# Redesigning an antibody Fv against a RidA family protein

The target was a RidA family protein from Comamonadaceae.

Target sequence: MFVSGATAGTAAPYDTAQQTRIVFDKILARLAEHGATRDDIRKLTVFLTDIREYALFSEVRNQLFADSPAPPASSAVEARLGSASVRVEIEAIAVRLGG

Starting Fv, numbered sequentially along each chain: VH: EVKLEESGGGLVQPGGSMKLSCAASGFDISGVDLDWVRQSPEKGLEWVAEIEPLSNGYAIHYAESVKGRFTVSRDDSKSSVYLQMNSLRAEDTGIYYCSGSVFQYWGQGTLVTVSA VL: QVVLTQSPGIMSASPGEKVTITCSASSSVFSMYWFQQKPGTSPKLWIYSTSYLASGVPARFRGSGSGTSYSLTISRMEAEDAATYYCQQLYSLELTFGGGTKLEIK

Backbone model:
């Protein structure tokens, strides 16, 4: 199952960490529509407007998966995103495995 | 200063139509979600419609109670979002708010009264 | 559609009291948003993503919960906290609000 790249749909003053929290809320909602959870995520692909803000993203990711037995692999790259206000876009791959 | 300003409300008869406008200033709306939320004494706050930014494919969502009757649209070049309301019913009466940036910003609301 | 039921519908609290407002969902959701509204004004985003305070919200506010049960807590009631509080669940398909909790100062 692929969750298309999602942005927070927010503007300033929401920073990269705040946008990341909202993006994860959206990803989790889309997963829940298909009966999937955080623990079904296997890969995150992350696009940051400024890679120097990686820690703002990664702290949120680490909080979300802190008690996960199998956190996803993740890659983050710098990219020019579709609007000046967008700080982060995240694409997820989730797999629902038996038991 | 961020500002959202609704306009176009008023009195309309059941079965009628009305178009609401919301003008944004002080921020670039092209990257944000834009929502319509209405409020009445009987139902409280009720989400009506959302249109997502281009980065999310301009996806549109409606509350079941308005689907087929209302159409949300946006014009990022005019910093505006619209709500076309058709086949209006008494239960559509309320204050209509424009909201943006995942409910971070709200307008003052415009009153829509649907009454015979 | 996810129905959100807030409890209580109306409550009063004295200055300094701890206040807890609850929001119960008809099916499991992954997060909750909270709004404050005072008479004659628009709602204001108060708590996002269950536990994070919106800009300018006093630190005495706290959000918590998971699954079907969420709460907003004020550690020490202040007169300015008297307002109606709404919970909201966020899905990209259909968003819903709770019925509101009117909080009054004694």
């Amino acid at each position: 199952m692929f969750v298309s790249g999602a942005t927070a749909g927010t503007a300033a003053p929401y920073d990269t960490a705040q946008q990341t929290r909202i993006v994860f809320d959206k990803i989790l909602a889309r997963l829940a529509e298909h009966g999937a959870t955080r623990d079904d995520i296997r890969k995150l692909t992350v696009f940051l407007t400024d890679i120097r803000e990686y820690a703002l993203f990664s702290e949120v990711r680490n909080q979300l998966f802190a008690d996960s037995p199998a956190p996803p692999a993740s890659s983050a790259v710098e990219a020019r995103l579709g609007s000046a206000s967008v700080r982060v876009e995240i694409e997820a791959i989730a797999v629902r495995l038996g038991g | 200063e961020v500002k959202l300003e609704e306009s176009g409300g008023g009195l309309v008869q059941p079965g009628g139509s009305m178009k609401l406008s919301c003008a944004a200033s002080g921020f670039d709306i092209s990257g944000v979600d834009l929502d319509w939320v209405r409020q009445s004494p009987e139902k409280g706050l009720e989400w009506v419609a959302e249109i997502e930014p281009l980065s999310n494919g301009y996806a549109i969502h409606y509350a079941e109670s308005v689907k087929g009757r209302f159409t949300v649209s946006r014009d990022d070049s005019k910093s505006s979002v619209y709500l076309q309301m058709n086949s209006l019913r008494a239960e559509d009466t309320g204050i209509y708010y424009c909201s943006g940036s995942v409910f971070q910003y709200w307008g003052q609301g415009t009153l829509v009264t649907v009454s015979a | 559609q996810v129905v959100l039921t807030q409890s209580p519908g109306i409550m009063s609290a004295s200055p300094g009291e701890k206040v807890t407002i609850t929001c119960s969902a008809s099916s499991s959701v992954f997060s909750m948003y909270w709004f404050q509204q005072k008479p004659g004004t628009s709602p204001k985003l108060w708590i996002y993503s269950t536990s994070y305070l919106a800009s300018g919200v006093p630190a005495r506010f706290r959000g918590s919960g998971s699954g079907t049960s969420y709460s907003l807590t004020i550690s020490r009631m202040e007169a300015e906290d008297a307002a109606t509080y709404y919970c909201q669940q966020l899905y990209s398909l259909e968003l819903t609000f709770g019925g509101g909790t009117k909080l009054e100062i004694k």

All structures and binding outcomes here were computed rather than measured, and may be mistaken.

## Step 1: VH and VL as at the start, with VL L90A

VL L90A shortened a CDR-L3 leucine that only grazed target A29. The variant ranked worse than the starting design, which remained the running best. The alanine could not be placed reliably, so the contacts offered no explanation.

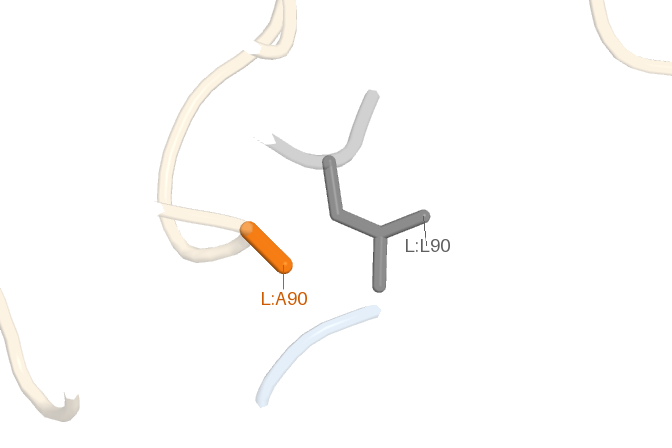
VL L90A, with the old side chain gray and the new one orange; target residues, blue in other close-ups, were too distant to draw. Dashes in these pictures mark polar contacts in a single prediction; the text goes by what most predictions agree on, which may be fewer bonds.

## Step 2: VH G31E and VL Y48W

VH G31, in CDR-H1, lay loosely against target G9, T10, S83 and V86, while framework residue VL Y48 rested on target Q18. With both replaced, the design ranked better and became the running best.

VH E31 met target G82 and V86, and VL W48 kept the Q18 contact. Elsewhere, VH E52 gained a salt bridge to target K26, while VL S49 lost its hydrogen bond to target D25. The larger side chains may have filled the interface better, but neither could be credited alone.

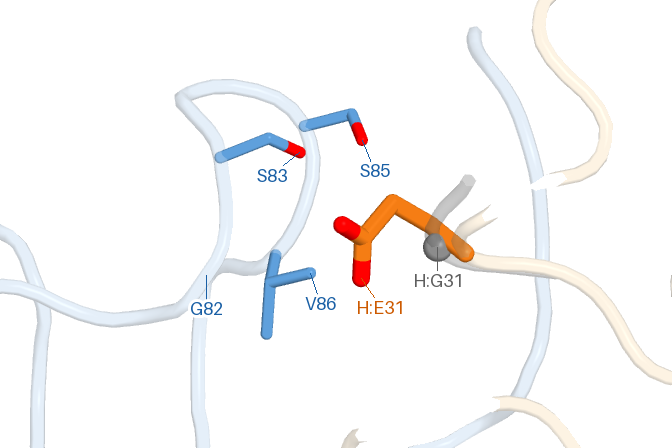
VH G31E beside target G82, S83, S85 and V86.

## Step 3: VH P53L and VH S55P

In CDR-H2, VH P53 brushed target T7 and G9, and VH S55 hydrogen-bonded to T7. The double replacement was a poorer predicted binder than the running best.

The leucine contacted target G9, and the new proline G5, T7 and E89. However, the serine's hydrogen bond disappeared, as did the one from VH N56 to the T7 backbone. Extra packing apparently did not repay those losses.

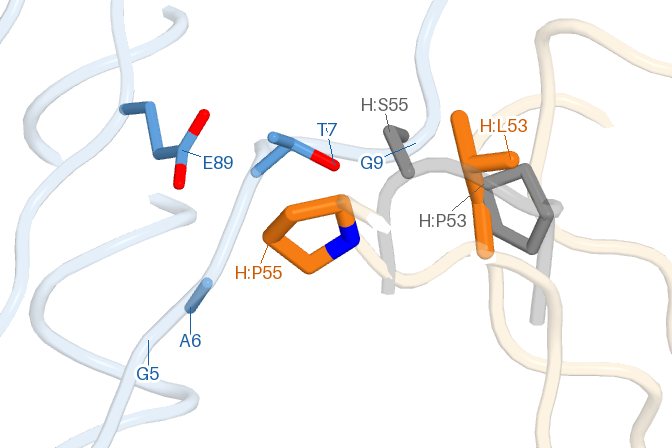
VH P53L and S55P near target G5, T7, G9 and E89.

## Step 4: VH E52D

VH E52D shortened a CDR-H2 glutamate that formed salt bridges with target K26 and R30. It was predicted to be damaging. Aspartate held only R30, probably because it lacked the reach to serve both basic residues.

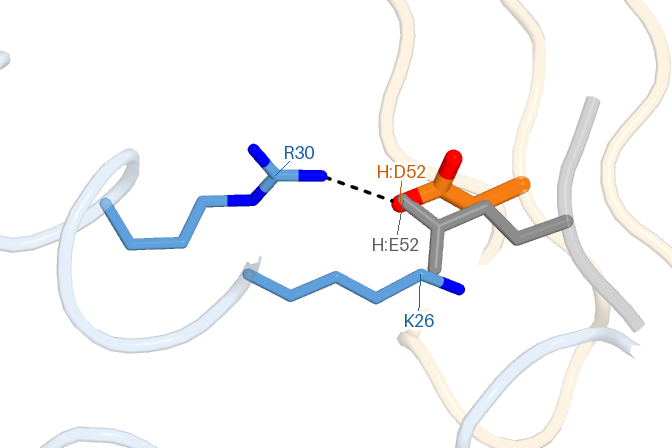
VH E52D with target K26 and R30.

## Step 5: VL S49E

VL S49, in CDR-L2, now made only faint contact with target R21 and D25. Glutamate there gave a better predicted binder and was carried forward.

VL E49 lay against target R21 and I22 and formed a salt bridge with R21, which seemingly outweighed the like charge of nearby D25. VH S101 also gained a hydrogen bond to target T10.

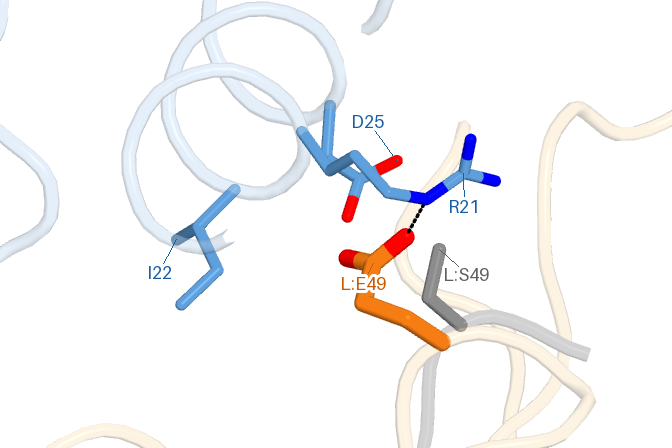
VL S49E with target R21, I22 and D25.

## Step 6: VL E49S and VL Y91L

VL E49S removed the glutamate paired with target R21. VL Y91L replaced a CDR-L3 tyrosine that touched target L28 and shared a backbone hydrogen bond with A29. Together they ranked far worse than the running best.

The salt bridge and the backbone bond both vanished, although leucine still reached L28. Step 5 suggested that the reversion contributed, but the leucine's share was not isolated.

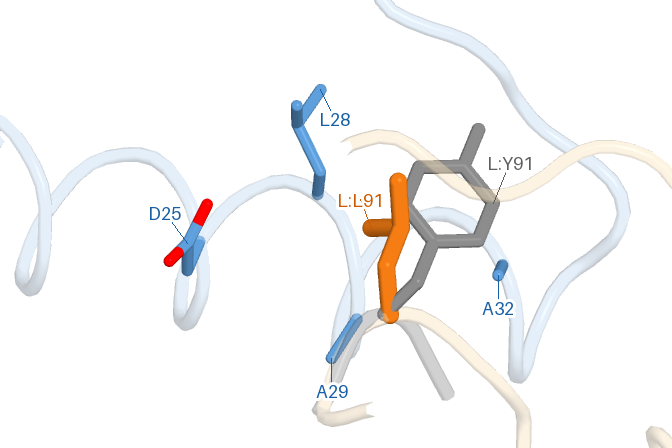
VL Y91L near target D25, L28, A29 and A32.

## Step 7: VL S92W

VL S92W put tryptophan in place of a CDR-L3 serine that skimmed target A29. The result was a much poorer predicted binder. The ring found no stable partner, and VL F30 and Y52 lost contact with target R21 and Q18, respectively. Its bulk may have shifted the neighbouring loops.

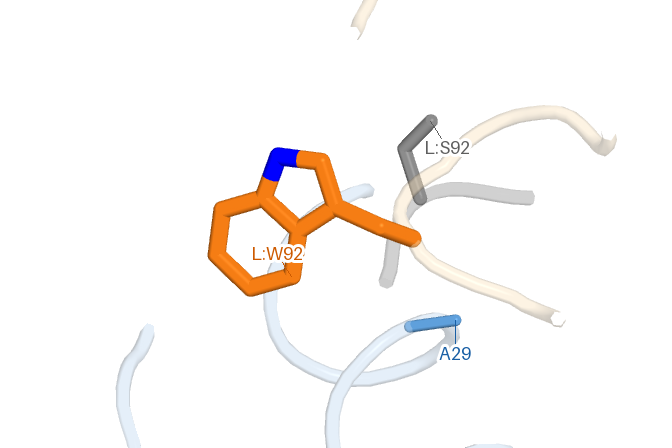
VL S92W beside target A29.

## Step 8: VH E31H

In the running best, VH E31 sat only loosely against target G9, T10, G82, S83 and V86. Histidine at this position ranked worse. It nevertheless packed against G82, S83 and V86 and hydrogen-bonded to the G82 backbone, so the contacts did not explain the result.

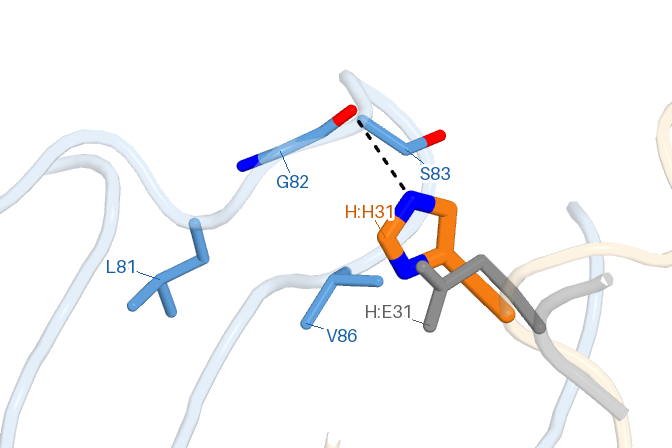
VH E31H with target L81, G82, S83 and V86.

## Step 9: VL E49Y

VL E49Y exchanged the glutamate lying against target R21 and I22 for an uncharged aromatic residue. This was predicted to be severely damaging. Tyrosine touched target R21 and D25 but could form no salt bridge, which suggested that charge pairing mattered more here than bulk.

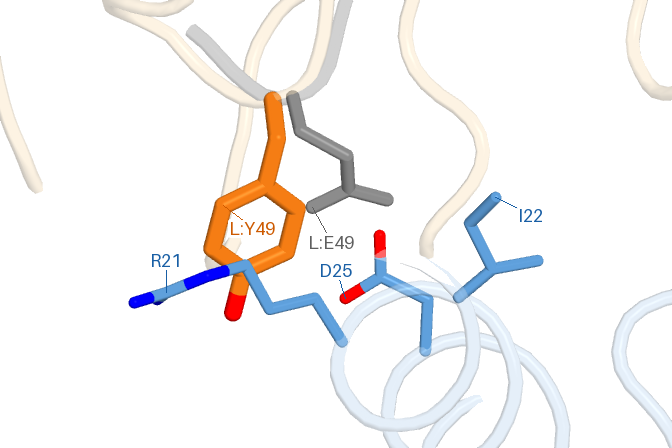
VL E49Y with target R21, I22 and D25.

## Step 10: VH V32F

VH V32, in CDR-H1, nestled against the target loop at G9, T10 and A11. With phenylalanine there, the design ranked far worse. The ring made only glancing contact with that loop, and VH S101 lost its hydrogen bond to the A11 backbone. The site was probably too tight for a ring.

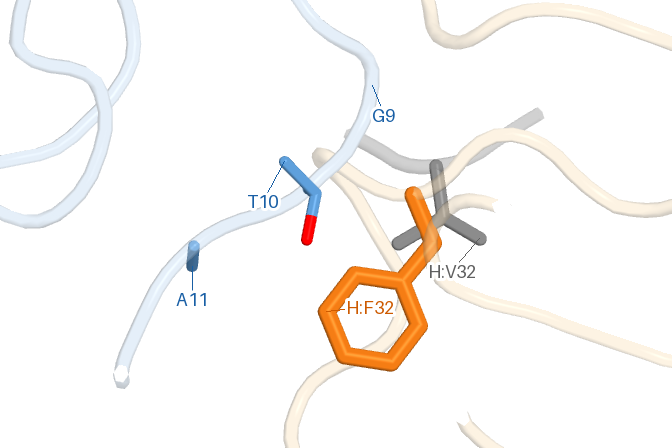
VH V32F against target G9, T10 and A11.

## Step 11: VL F30M

VL F30M replaced a CDR-L1 phenylalanine that spanned target R21, F24, L28 and L64. Methionine made a poorer predicted binder. It retained only L28, suggesting that a flexible chain covered this largely hydrophobic helical patch less well than a broad ring.

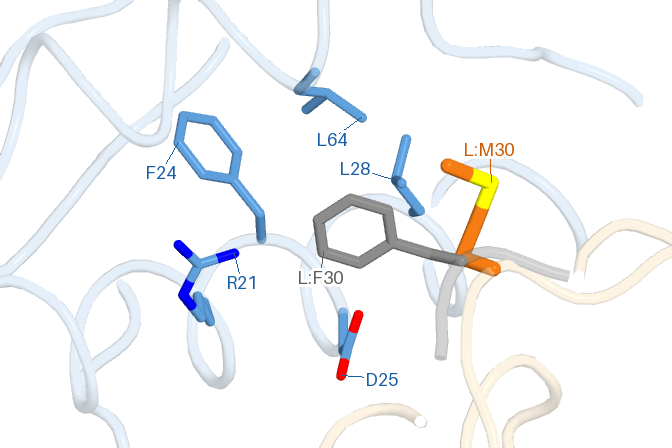
VL F30M near target R21, F24, L28 and L64.

## Step 12: VL Y52H

VL Y52H altered a CDR-L2 tyrosine that leaned on target Q18. The replacement was predicted to be damaging. Histidine contacted target R21 instead, while VL F30 lost its own R21 contact. The smaller ring may have given up Q18 only to disturb the packing around R21.

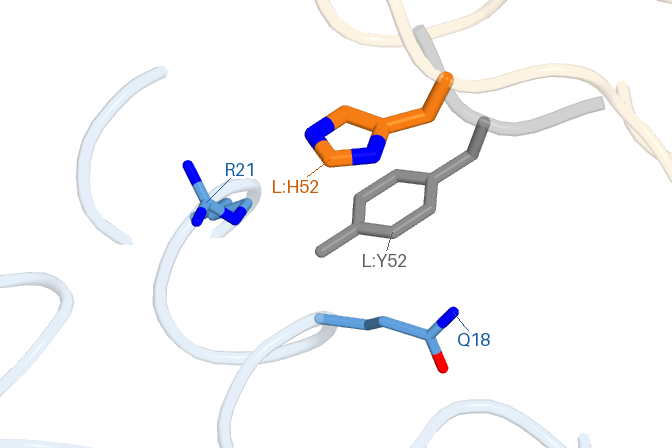
VL Y52H with target Q18 and R21.

## Step 13: VL F30V

VL F30V placed a short, branched side chain where the ring had covered target R21, F24, L28 and L64. It ranked worse than the running best. Valine reached only target D25 and L28, and VL Y91 lost its backbone bond to target A29. As with methionine, hydrophobicity alone seemed insufficient.

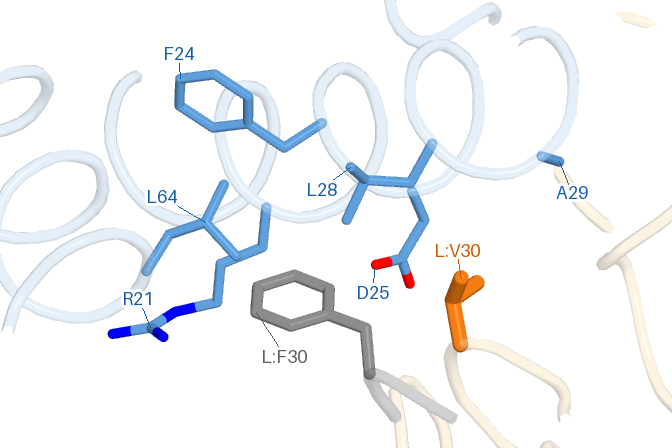
VL F30V near target R21, F24, D25, L28 and L64.

## Step 14: VL W48L

VL W48 by now lay across target Y14, Q18 and I22. Replacing it with leucine produced a poorer predicted binder. Only the Y14 contact survived, probably because leucine was too small to stretch from that loop residue to the helix.

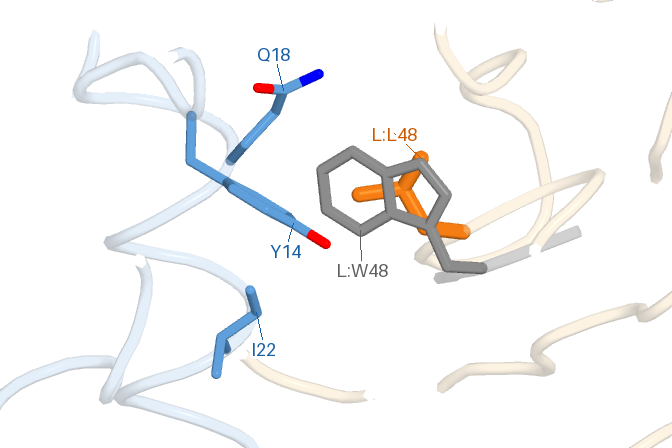
VL W48L with target Y14, Q18 and I22.

## Step 15: VL W48M

VL W48M substituted an unbranched chain for the same tryptophan over target Y14, Q18 and I22. This also ranked worse. Methionine likewise kept only Y14, supporting the inference that the site favored the wide, flat indole.

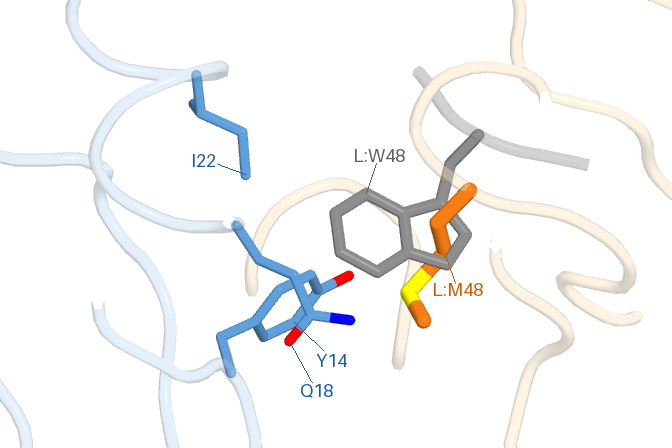
VL W48M with target Y14, Q18 and I22.

## Step 16: VH V32Y and VL F30I

VH V32 contacted target G9, T10 and A11, and VL F30 contacted target R21, F24, L28 and L64. Replacing both was predicted to be highly damaging.

Tyrosine kept T10 and A11 but lost G9, and isoleucine met only target D25 and L28. Both changes echoed earlier setbacks at these positions, though their effects could not be separated.

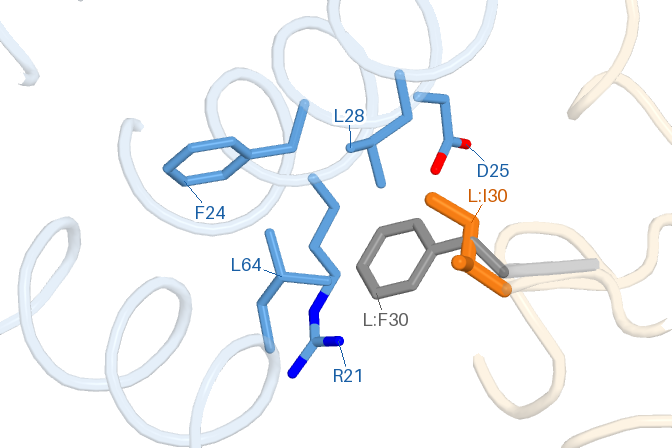
VL F30I near target R21, F24, D25, L28 and L64.

## Step 17: VL L93P

VL L93, in CDR-L3, rested on target A29, R30 and E33. Proline was predicted to be tolerated, ranking about the same, and the running best kept its leucine.

The proline touched target A32 and E33, and VH H61 gained a hydrogen bond to E33. Gains and losses may have roughly cancelled.

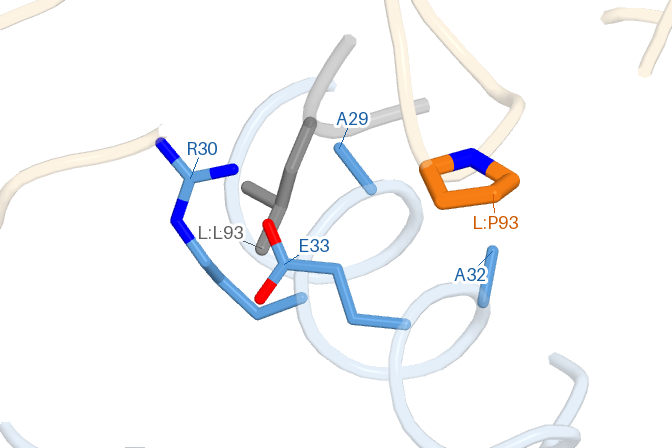
VL L93P with target A29, R30, A32 and E33.

## Step 18: VL Y91S

VL Y91S trimmed the tyrosine that contacted target L28 and bonded through its backbone to A29. The variant ranked better and became the running best.

Serine preserved both interactions and added a hydrogen bond to target D25. VL F30 also reached target V60, and VL L90 settled against D25. A small polar residue probably let the loop sit closer to the helix while supplying a hydroxyl that the leucine of step 6 lacked.

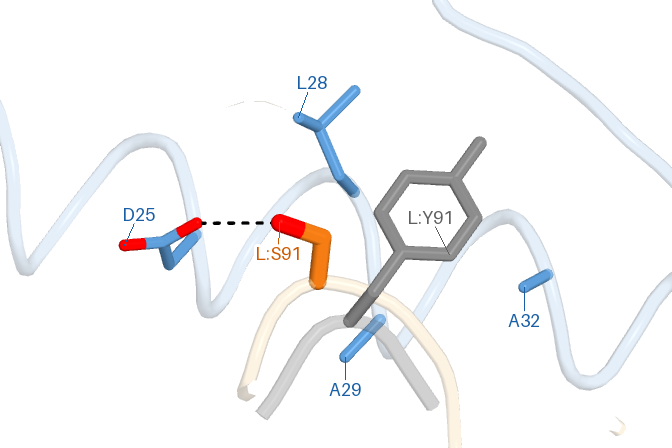
VL Y91S near target D25, L28, A29 and A32.

## The final design and what the predictions favored

The overall best design carried VH G31E with VL Y48W, S49E and Y91S. It ranked far better than the start, and its interface was predicted with confidence.

Final sequence: VH: EVKLEESGGGLVQPGGSMKLSCAASGFDISEVDLDWVRQSPEKGLEWVAEIEPLSNGYAIHYAESVKGRFTVSRDDSKSSVYLQMNSLRAEDTGIYYCSGSVFQYWGQGTLVTVSA VL: QVVLTQSPGIMSASPGEKVTITCSASSSVFSMYWFQQKPGTSPKLWIWETSYLASGVPARFRGSGSGTSYSLTISRMEAEDAATYYCQQLSSLELTFGGGTKLEIK

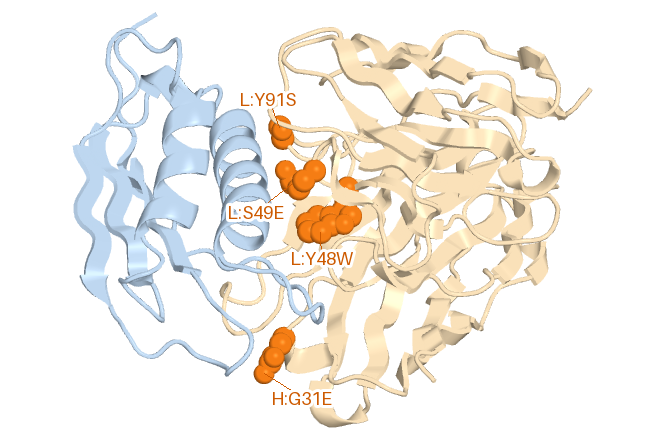
The final complex, with the target pale blue, the binder pale orange and the side chains that differ from the start as orange spheres.

On the target's helices, the predictions favored broad aromatic side chains at two positions: phenylalanine at VL 30, over target R21, F24, L28, V60 and L64, and tryptophan at VL 48, over target Q18, I22 and the adjoining loop residue Y14. Tyrosine at VL 52 suited target Q18 better than histidine did.

The target's basic residues were best met by acids: VL E49 paired with R21, VH E52 with K26 and R30, and the unvaried VH D33 with K26. Beside target D25, a small hydrogen-bond donor was favored at VL 91.

Along the target loop from T7 to A11, the favored arrangement was a compact valine at VH 32, with hydrogen bonds from VH D33, N56 and S101. Glutamate outranked histidine at VH 31 for no clear structural reason, and VL 93 accepted leucine or proline.

The predictions argued against aromatic bulk at VH 32 or VL 92, non-aromatic substitutes at VL 30 or VL 48, shortening VH E52 or VL L90, and removing the charge at VL 49. Added contacts alone did not make a better predicted binder, particularly when an existing salt bridge or hydrogen bond was lost.